# Reading a Helix and Its Charged Neighbors: A Nanobody Against SKA Complex Subunit 1

The target is SKA complex subunit 1, part of a complex that helps chromosomes stay attached to spindle microtubules during cell division. The site poses a mixed chemical problem. One helix offers small residues (A19, A21, A22, S23) beside larger polar ones (Q15, H18, K26). Around it lie an acidic residue, E67, and greasy ones, I58, F68 and L103. A binder has to cover the greasy parts without leaving the charges unanswered.

Every structure and outcome here is computed by a prediction model, not measured.

Target sequence: MRGRLTLAQINTTLQALHAAAASKYKILHQNPKSMPTAVCSLYHRFQEEETKETKGEIFVVEADLKEFTQLKMDKRFHTILNVLRHCQRVREVRGGRLVRYVLC

The starting binder is a nanobody, numbered sequentially along the chain shown rather than by an antibody scheme. It is the first reference, and a design replaces it only if it is predicted to bind better.

Starting nanobody: QVQLAETGGGLVQPGGARTLSCAASESIFSYGVIGWYRQAPGKPRELVAEINSNGRANYGDSLKGRFTISRDNAANTVNLQMNNLAPEDTALYYCNAWAMGRRRIEDYWGQGTQVTVSS

Structure prediction before any mutation:
Amino acid sequence: MRGRLTLAQINTTLQALHAAAASKYKILHQNPKSMPTAVCSLYHRFQEEETKETKGEIFVVEADLKEFTQLKMDKRFHTILNVLRHCQRVREVRGGRLVRYVLC
Amino acid sequence: QVQLAETGGGLVQPGGARTLSCAASESIFSYGVIGWYRQAPGKPRELVAEINSNGRANYGDSLKGRFTISRDNAANTVNLQMNNLAPEDTALYYCNAWAMGRRRIEDYWGQGTQVTVSS
């Protein structure tokens, strides 16, 4: 029987969220004129994803997890996100076709 | 030390090699983007190399190919291997980390370790 979520699995997902945020906001802190083209594309995407509801917050989207971590975006990942939302460690902000995971 | 501690600096001959180590607290090491910056006298501080918790590395433009950054998960250190050192590599080398704090990304700096390449 496949077991329930472990603390280690939850911590791995939380670690990935924090790591993706650190990488994203490090890029946003830099001067886009000094970036390679691929990084500059990320910079502009990050700026375009900002909304009034996320201004001043630290957030990531699924694409950031794919870019900066080895985390798989499977059923377990989404189950863990529900746990993190229930525990108020993550808040979801939806707009357009995008879900933003605000770190709390 | 506080959050980040550098070791491995010192005097080295031109053409030589040296490895710098940055010991980080478990939380910084687990989540942060950790790297090395350097500052020579009268020059601005510049990125040498950085590495995220997934092992993705980024290098400064002028240092490509001579320096290698890596993670040692057993020791919670980020190491900078510097090869073929030249007098222009003489600088104070700083460990730096960007990590998620309580509600914001926080920027941590070590005290620095001097590398001097003798002429």

In this reference, binder E50 forms a salt bridge with target K26, and binder R56 forms one with target E67. W98 and M100, both in CDR3, cover much of the rest.

## 1. N96I

N96 sits in CDR3 and makes only slight contact with target K26. What happens if this polar side chain becomes a greasy one?

N96I is predicted to be deleterious, so the reference stays as it is. I96 has no lasting contact with the target. Nearby, Y31 gains a hydrogen bond to Q15 but leaves H18, and W98 leaves Y25. A likely reason is that isoleucine offers a charged lysine no polar partner.

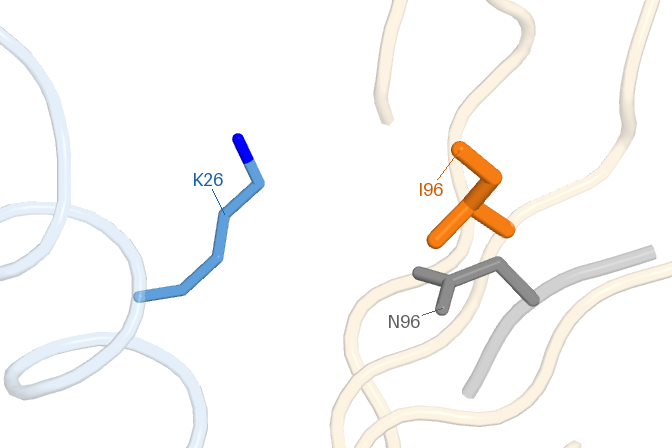
N96I in close-up near target K26, with the old side chain in gray, the new one in orange and the target in blue. Throughout, dashed lines are the polar contacts of just the one model drawn; only those that persist from model to model count as bonds in the text.

## 2. Y31W

In CDR1, Y31 rests against Q15 and H18 of the target helix. Does a larger aromatic ring do more here?

Y31W is predicted to be neutral, and the reference is kept. W31 touches the same two residues. E50 gains a hydrogen bond to Q30, while N52 and R56 lose their hydrogen bonds to the backbone of F68 and E67. The extra ring probably adds little because it reaches nothing new.

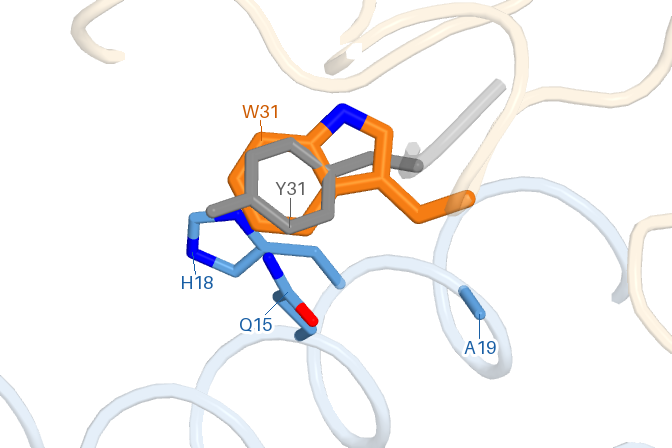
Y31W in close-up, with target residues Q15, H18 and A19.

## 3. R102I

R102, in CDR3, only grazes target C104. Can its positive charge be traded for a greasy side chain?

The answer is roughly yes: R102I is predicted to be neutral, which leaves the reference unchanged. I102 does not hold on to any target residue, and N52 loses its hydrogen bond to the backbone of F68. Since R102 had so little contact to lose, a small effect is reasonable.

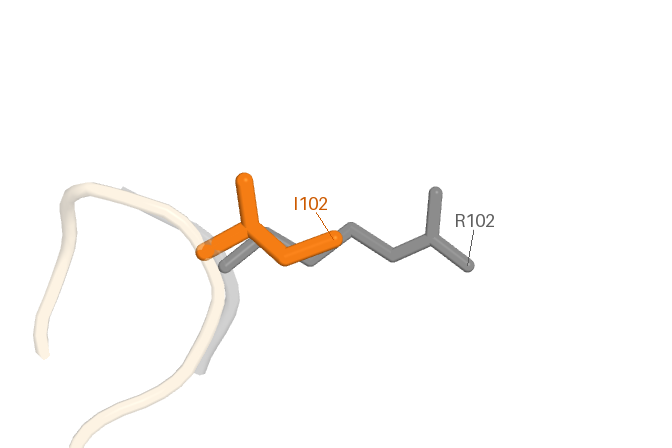
R102I in close-up, where no target residue is close enough to be drawn.

## 4. V33Y + M100Y + I105F

Three mutations arrive together. V33, in CDR1, touches A22 and S23. In CDR3, M100 covers H18, I58 and L103, while I105 meets Y25. Would three aromatic side chains cover this surface better?

Together they are predicted to be neutral, so none is carried forward. Y33 adds contact with K26 and a hydrogen bond to S23, and F105 spreads over A21, A22, Y25 and I58. But Y100 no longer reaches L103, and Y37, N52 and N54 each lose a contact. Gains and losses may simply offset each other, and the separate effects can't be told apart.

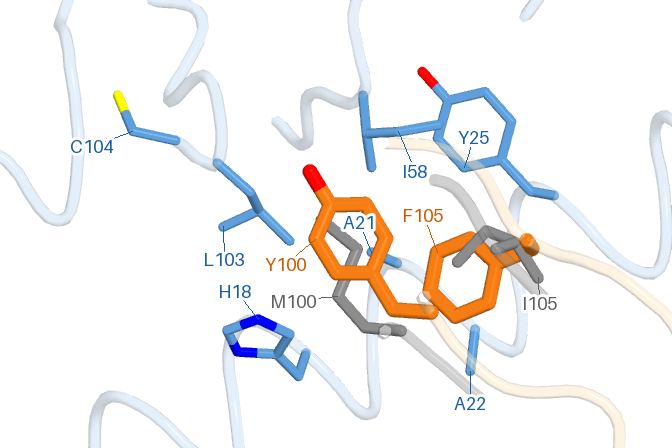
I105F and M100Y in close-up, with target residues H18, A21, A22, Y25, I58, L103 and C104.

## 5. S53Q + R56S + I105S

S53, in CDR2, lies at the edge of A19. Its neighbor R56 pairs with E67 and also touches F68, and I105 rests on Y25. What if the first side chain grows while the other two become small and polar?

This combination is predicted to be deleterious, and the reference stands. Q53 does settle against A19, but S56 and S105 lose their hold on the target, and M100 slips away from H18 and L103. Losing the positive charge opposite E67 is a plausible cause, though three simultaneous mutations leave it unproven.

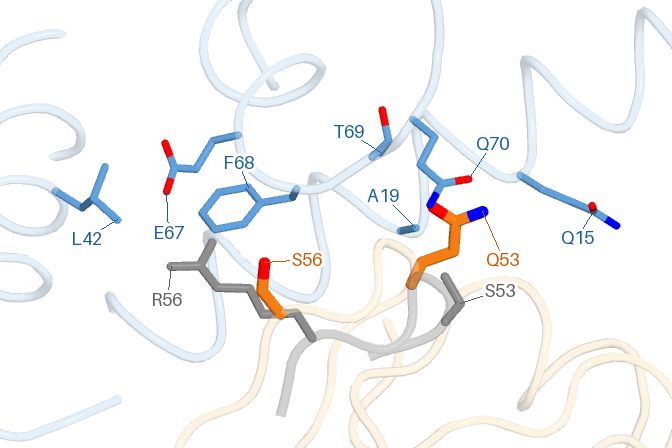
S53Q and R56S in close-up, with target residues Q15, A19, L42, E67, F68, T69 and Q70.

## 6. S53G

S53 has only a marginal contact with A19. Does removing its side chain altogether matter?

Despite that small footprint, S53G is predicted to be deleterious, and serine stays in the reference. G53 still sits near A19, and I105 gains contact with I58, but R56 loses its salt bridge with E67. That lost charge pairing is the likeliest reason.

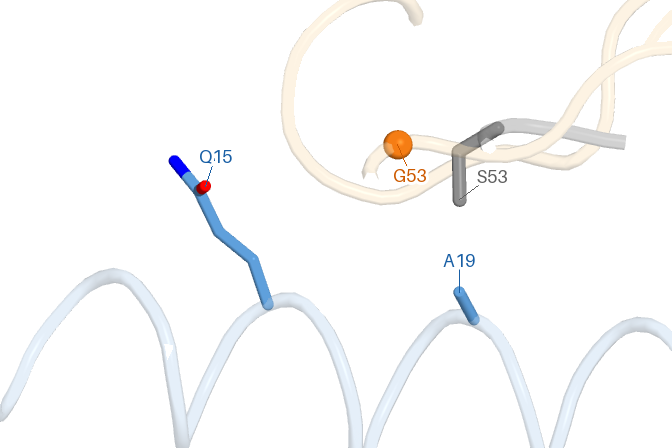
S53G in close-up, with target residues Q15 and A19.

## 7. S30T + N52I + M100Y

S30, in CDR1, uses its backbone to hydrogen-bond Q15. N52, in CDR2, hydrogen-bonds S23 and the backbone of F68. M100 covers H18, I58 and L103. Is it worth giving up N52's polar contacts for a greasy side chain while changing the other two?

The trio is predicted to be beneficial, and all three mutations enter the reference. T30 now touches Q15 through packing, I52 lies against F68, and Y100 covers the same three residues as M100 did. V33 also reaches K26, R103 reaches C104, and I105 reaches I58. Greasy I52 against greasy F68 is a sensible match, but the gain belongs to the set, not to any one member.

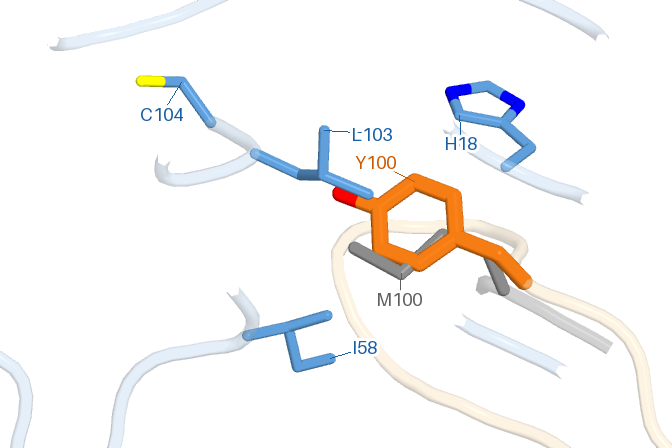
M100Y in close-up, with target residues H18, I58, L103 and C104.

## 8. T30R

In the updated reference, T30 leans on Q15. Could a long, positively charged side chain there find more to hold?

T30R is predicted to be neutral, so threonine remains. R30 keeps just a faint contact with Q15. Glutamine is uncharged, so it gives the new positive charge no opposite partner.

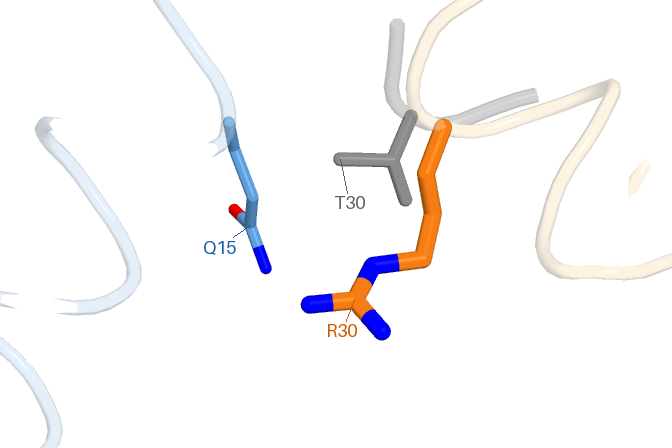
T30R in close-up, with target residue Q15.

## 9. R56K

R56 makes a salt bridge with E67 and a hydrogen bond to that residue's backbone. Is any positive charge good enough here?

Apparently not: R56K is predicted to be deleterious, and arginine is retained. K56 keeps the salt bridge but loses the backbone hydrogen bond. Arginine can form more hydrogen bonds than lysine, which probably explains the difference.

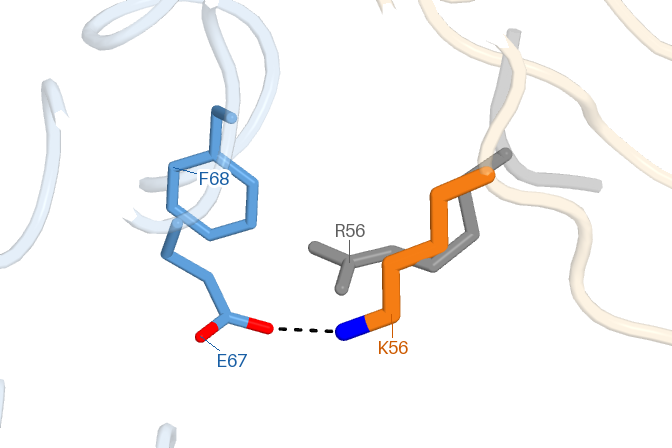
R56K in close-up, with target residues E67 and F68.

## 10. Y100F

Y100 covers H18, I58 and L103. If greasy contact is all that counts, can its hydroxyl go?

In this setting, Y100F is predicted to be deleterious, and the reference keeps tyrosine. Yet F100 touches exactly the same three residues, so the contacts do not explain the result.

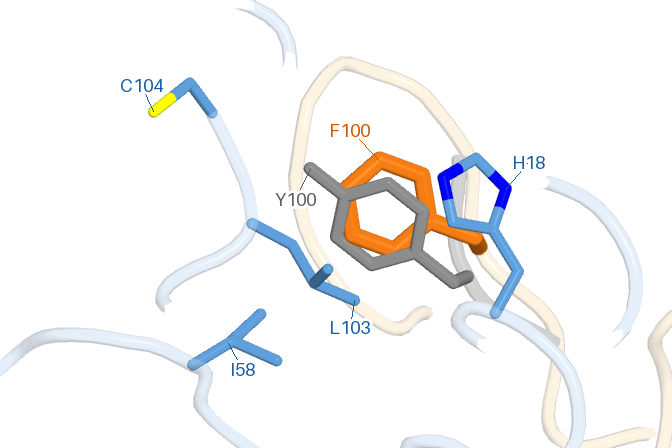
Y100F in close-up, with target residues H18, I58, L103 and C104.

## 11. W98T

W98, in CDR3, is a broad aromatic side chain lying on Y25, K26 and H29. What would a much smaller, polar one do in its place?

W98T is predicted to be beneficial, and T98 joins the reference. T98 touches only K26, but N96 now gains a hydrogen bond to that same lysine. Perhaps the smaller side chain leaves room for polar contact with K26, which would outweigh the lost surface.

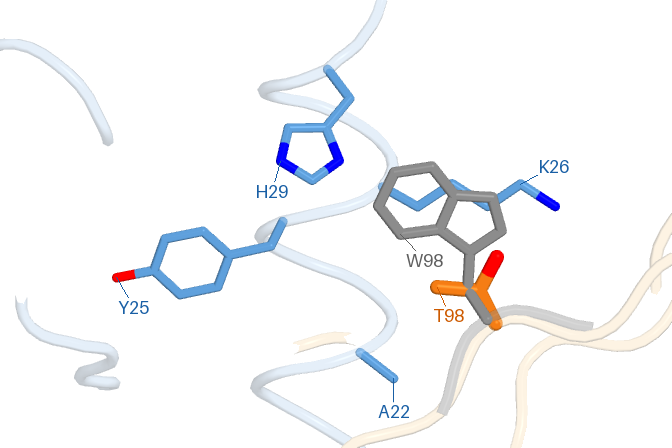
W98T in close-up, with target residues A22, Y25, K26 and H29.

## 12. N54I + R56V + Y100K

N54, in CDR2, hydrogen-bonds the backbone of E67 and touches F68, T69 and Q70. R56 holds E67 by a salt bridge, and Y100 covers H18, I58 and L103. What if the first two turn greasy and the third becomes charged?

The combination is predicted to be strongly deleterious, and the reference is untouched. I54 keeps only T69, V56 trades E67 for Q70, and I52 loses F68. K100 still touches the same residues as Y100. E67 is left without its charged partner, a likely contributor, but the three mutations cannot be separated.

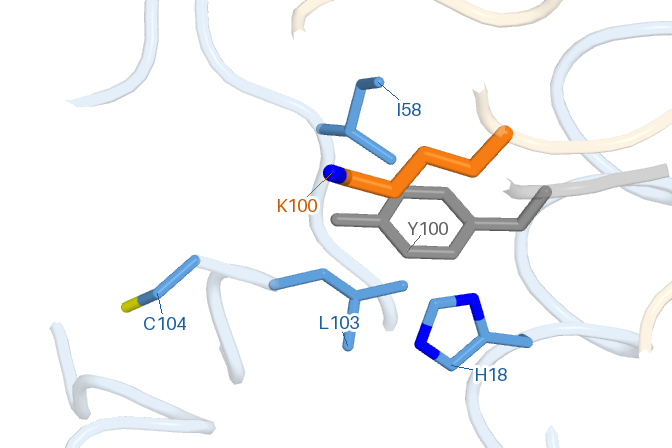
Y100K in close-up, with target residues H18, I58, L103 and C104.

## 13. T98D

T98 rests on K26, a positively charged residue. Would a negative charge hold it more firmly?

T98D is predicted to be strongly deleterious, so threonine stays. D98 does form a salt bridge with K26, but E50 loses its own. The two acids probably compete for one lysine, so the new pairing replaces an old one instead of adding to it.

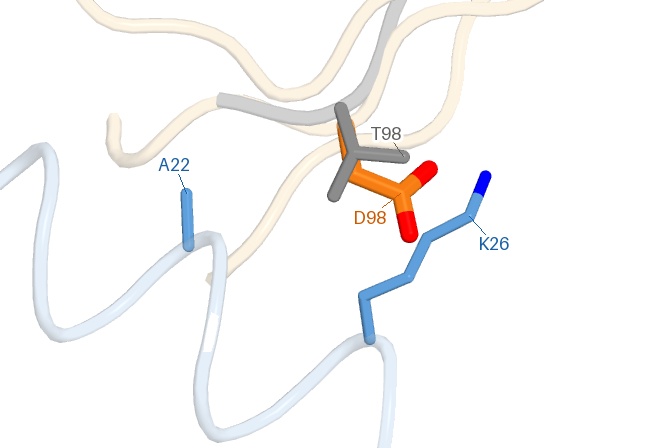
T98D in close-up, with target residues A22 and K26.

## 14. Y31T

Y31 now touches Q15 and A19. Does this position need an aromatic ring at all?

It seems not, because Y31T is predicted to be beneficial, and T31 is carried forward. T31 contacts Q15, H18 and A19. T30 also regains Q15, and N54 gains a hydrogen bond to the backbone of F68 as S53 loses one. A small side chain may suit the small A19, though the larger Y31W was not penalized earlier.

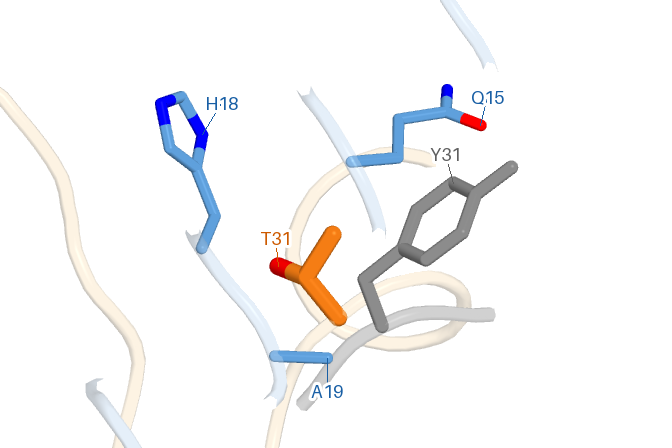
Y31T in close-up, with target residues Q15, H18 and A19.

## 15. A99W

A99, in CDR3, has a slight contact with A22. Can a large aromatic side chain turn that into something more?

A99W is predicted to be neutral, and alanine is kept. W99 still has no more than a slight contact with A22, so the added size appears to go unused.

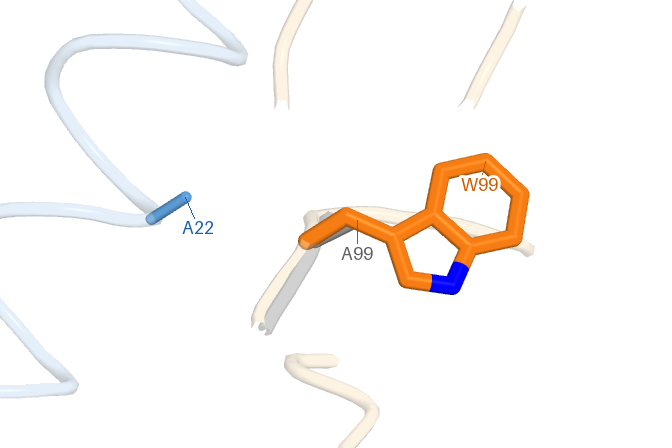
A99W in close-up, with target residue A22.

## 16. S53G

S53 now brushes both A19 and F68. Does losing its side chain matter as it did in the original reference?

This time S53G is predicted to be neutral, and serine remains. G53 has no lasting contact with the target, and R56 loses its hydrogen bond to the backbone of E67. Unlike before, the R56 salt bridge survives, which may be why the change is tolerated.

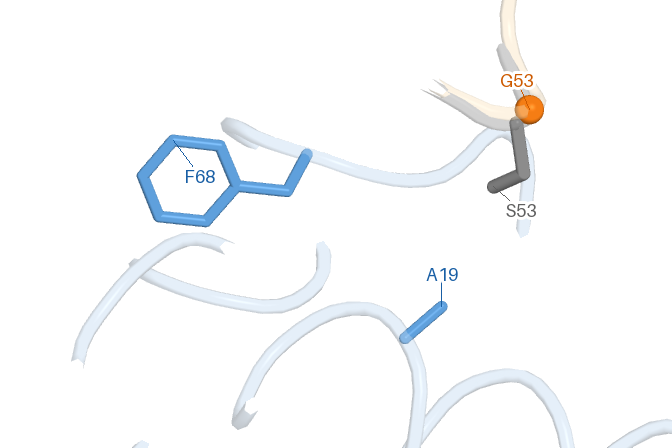
S53G in close-up, with target residues A19 and F68.

## 17. Y100F

Y100 still covers H18, I58 and L103. With T98 and T31 now beside it, is its hydroxyl still needed?

Here Y100F is predicted to be neutral, leaving tyrosine in place. F100 again keeps all three contacts. The hydroxyl's value seems to depend on the surrounding residues, but the contacts do not show how.

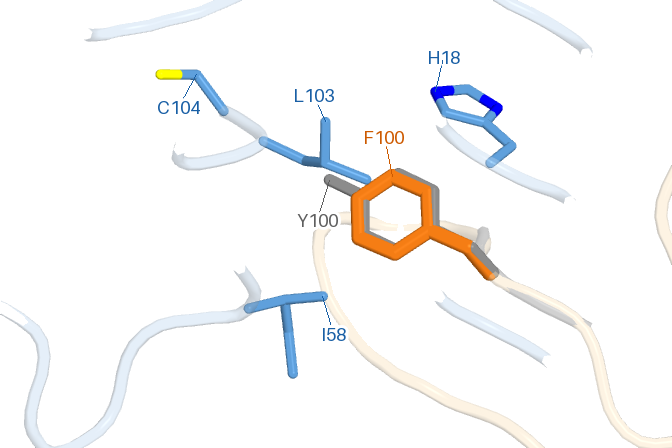
Y100F in close-up, with target residues H18, I58, L103 and C104.

## 18. V33L

V33 touches A22, S23 and K26. Would a slightly larger greasy side chain fill the space better?

V33L is predicted to be deleterious, and valine stays. L33 keeps only K26. T98 gains contact with A22 and a hydrogen bond to K26, but E50 loses its salt bridge with that lysine. As with T98D, the disturbed E50 pairing is a likely reason.

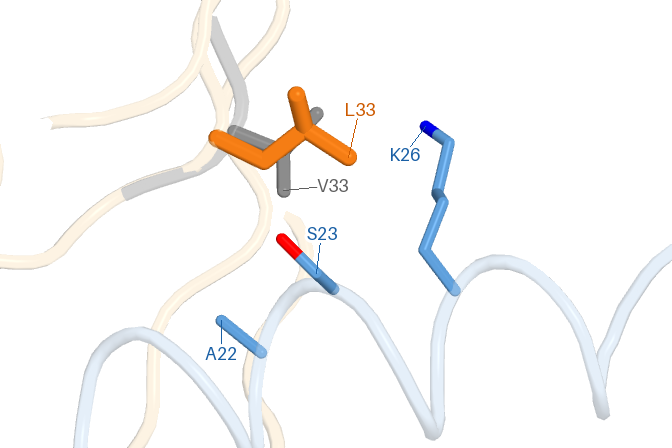
V33L in close-up, with target residues A22, S23 and K26.

## The best design

The best design is the reference reached with Y31T. It carries S30T, Y31T, N52I, W98T and M100Y, and is predicted to bind far better than the starting nanobody, with a confidently modelled interface.

Best nanobody: QVQLAETGGGLVQPGGARTLSCAASESIFTTGVIGWYRQAPGKPRELVAEIISNGRANYGDSLKGRFTISRDNAANTVNLQMNNLAPEDTALYYCNATAYGRRRIEDYWGQGTQVTVSS

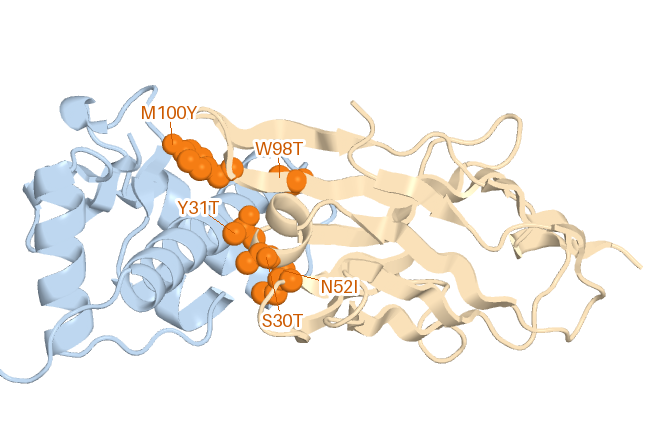
The whole complex, with the target in pale blue, the nanobody in pale orange and the side chains that differ from the start as orange spheres.

## What this target wants from a binder

The predictions favor answering the target's two charges precisely. Position 56 wants arginine for E67: lysine alone is worse, and serine and valine appear only in losing combinations. Position 50 holds K26 with glutamate, a pairing lost in both T98D and V33L.

Around K26, the predictions favor uncharged polar side chains: asparagine at 96 and threonine at 98. A second acid at 98 is best avoided, and so is a greasy residue at 96. Valine suits position 33 better than leucine.

Against H18, I58 and L103, an aromatic residue at 100 looks suitable. Tyrosine is the safer choice, since phenylalanine is worse in one setting and neutral in another. Isoleucine at 52 gives F68 a greasy partner, but its benefit was seen only alongside S30T and M100Y.

Along the helix, small threonine at 31 is favored over tyrosine. Positions 30, 99 and 102 tolerate the single changes tried, so they offer little to gain. Position 53 depends on context, and glycine there is a risk if it disturbs R56. More broadly, extra size or charge is predicted to help only when it adds a contact without costing an existing one.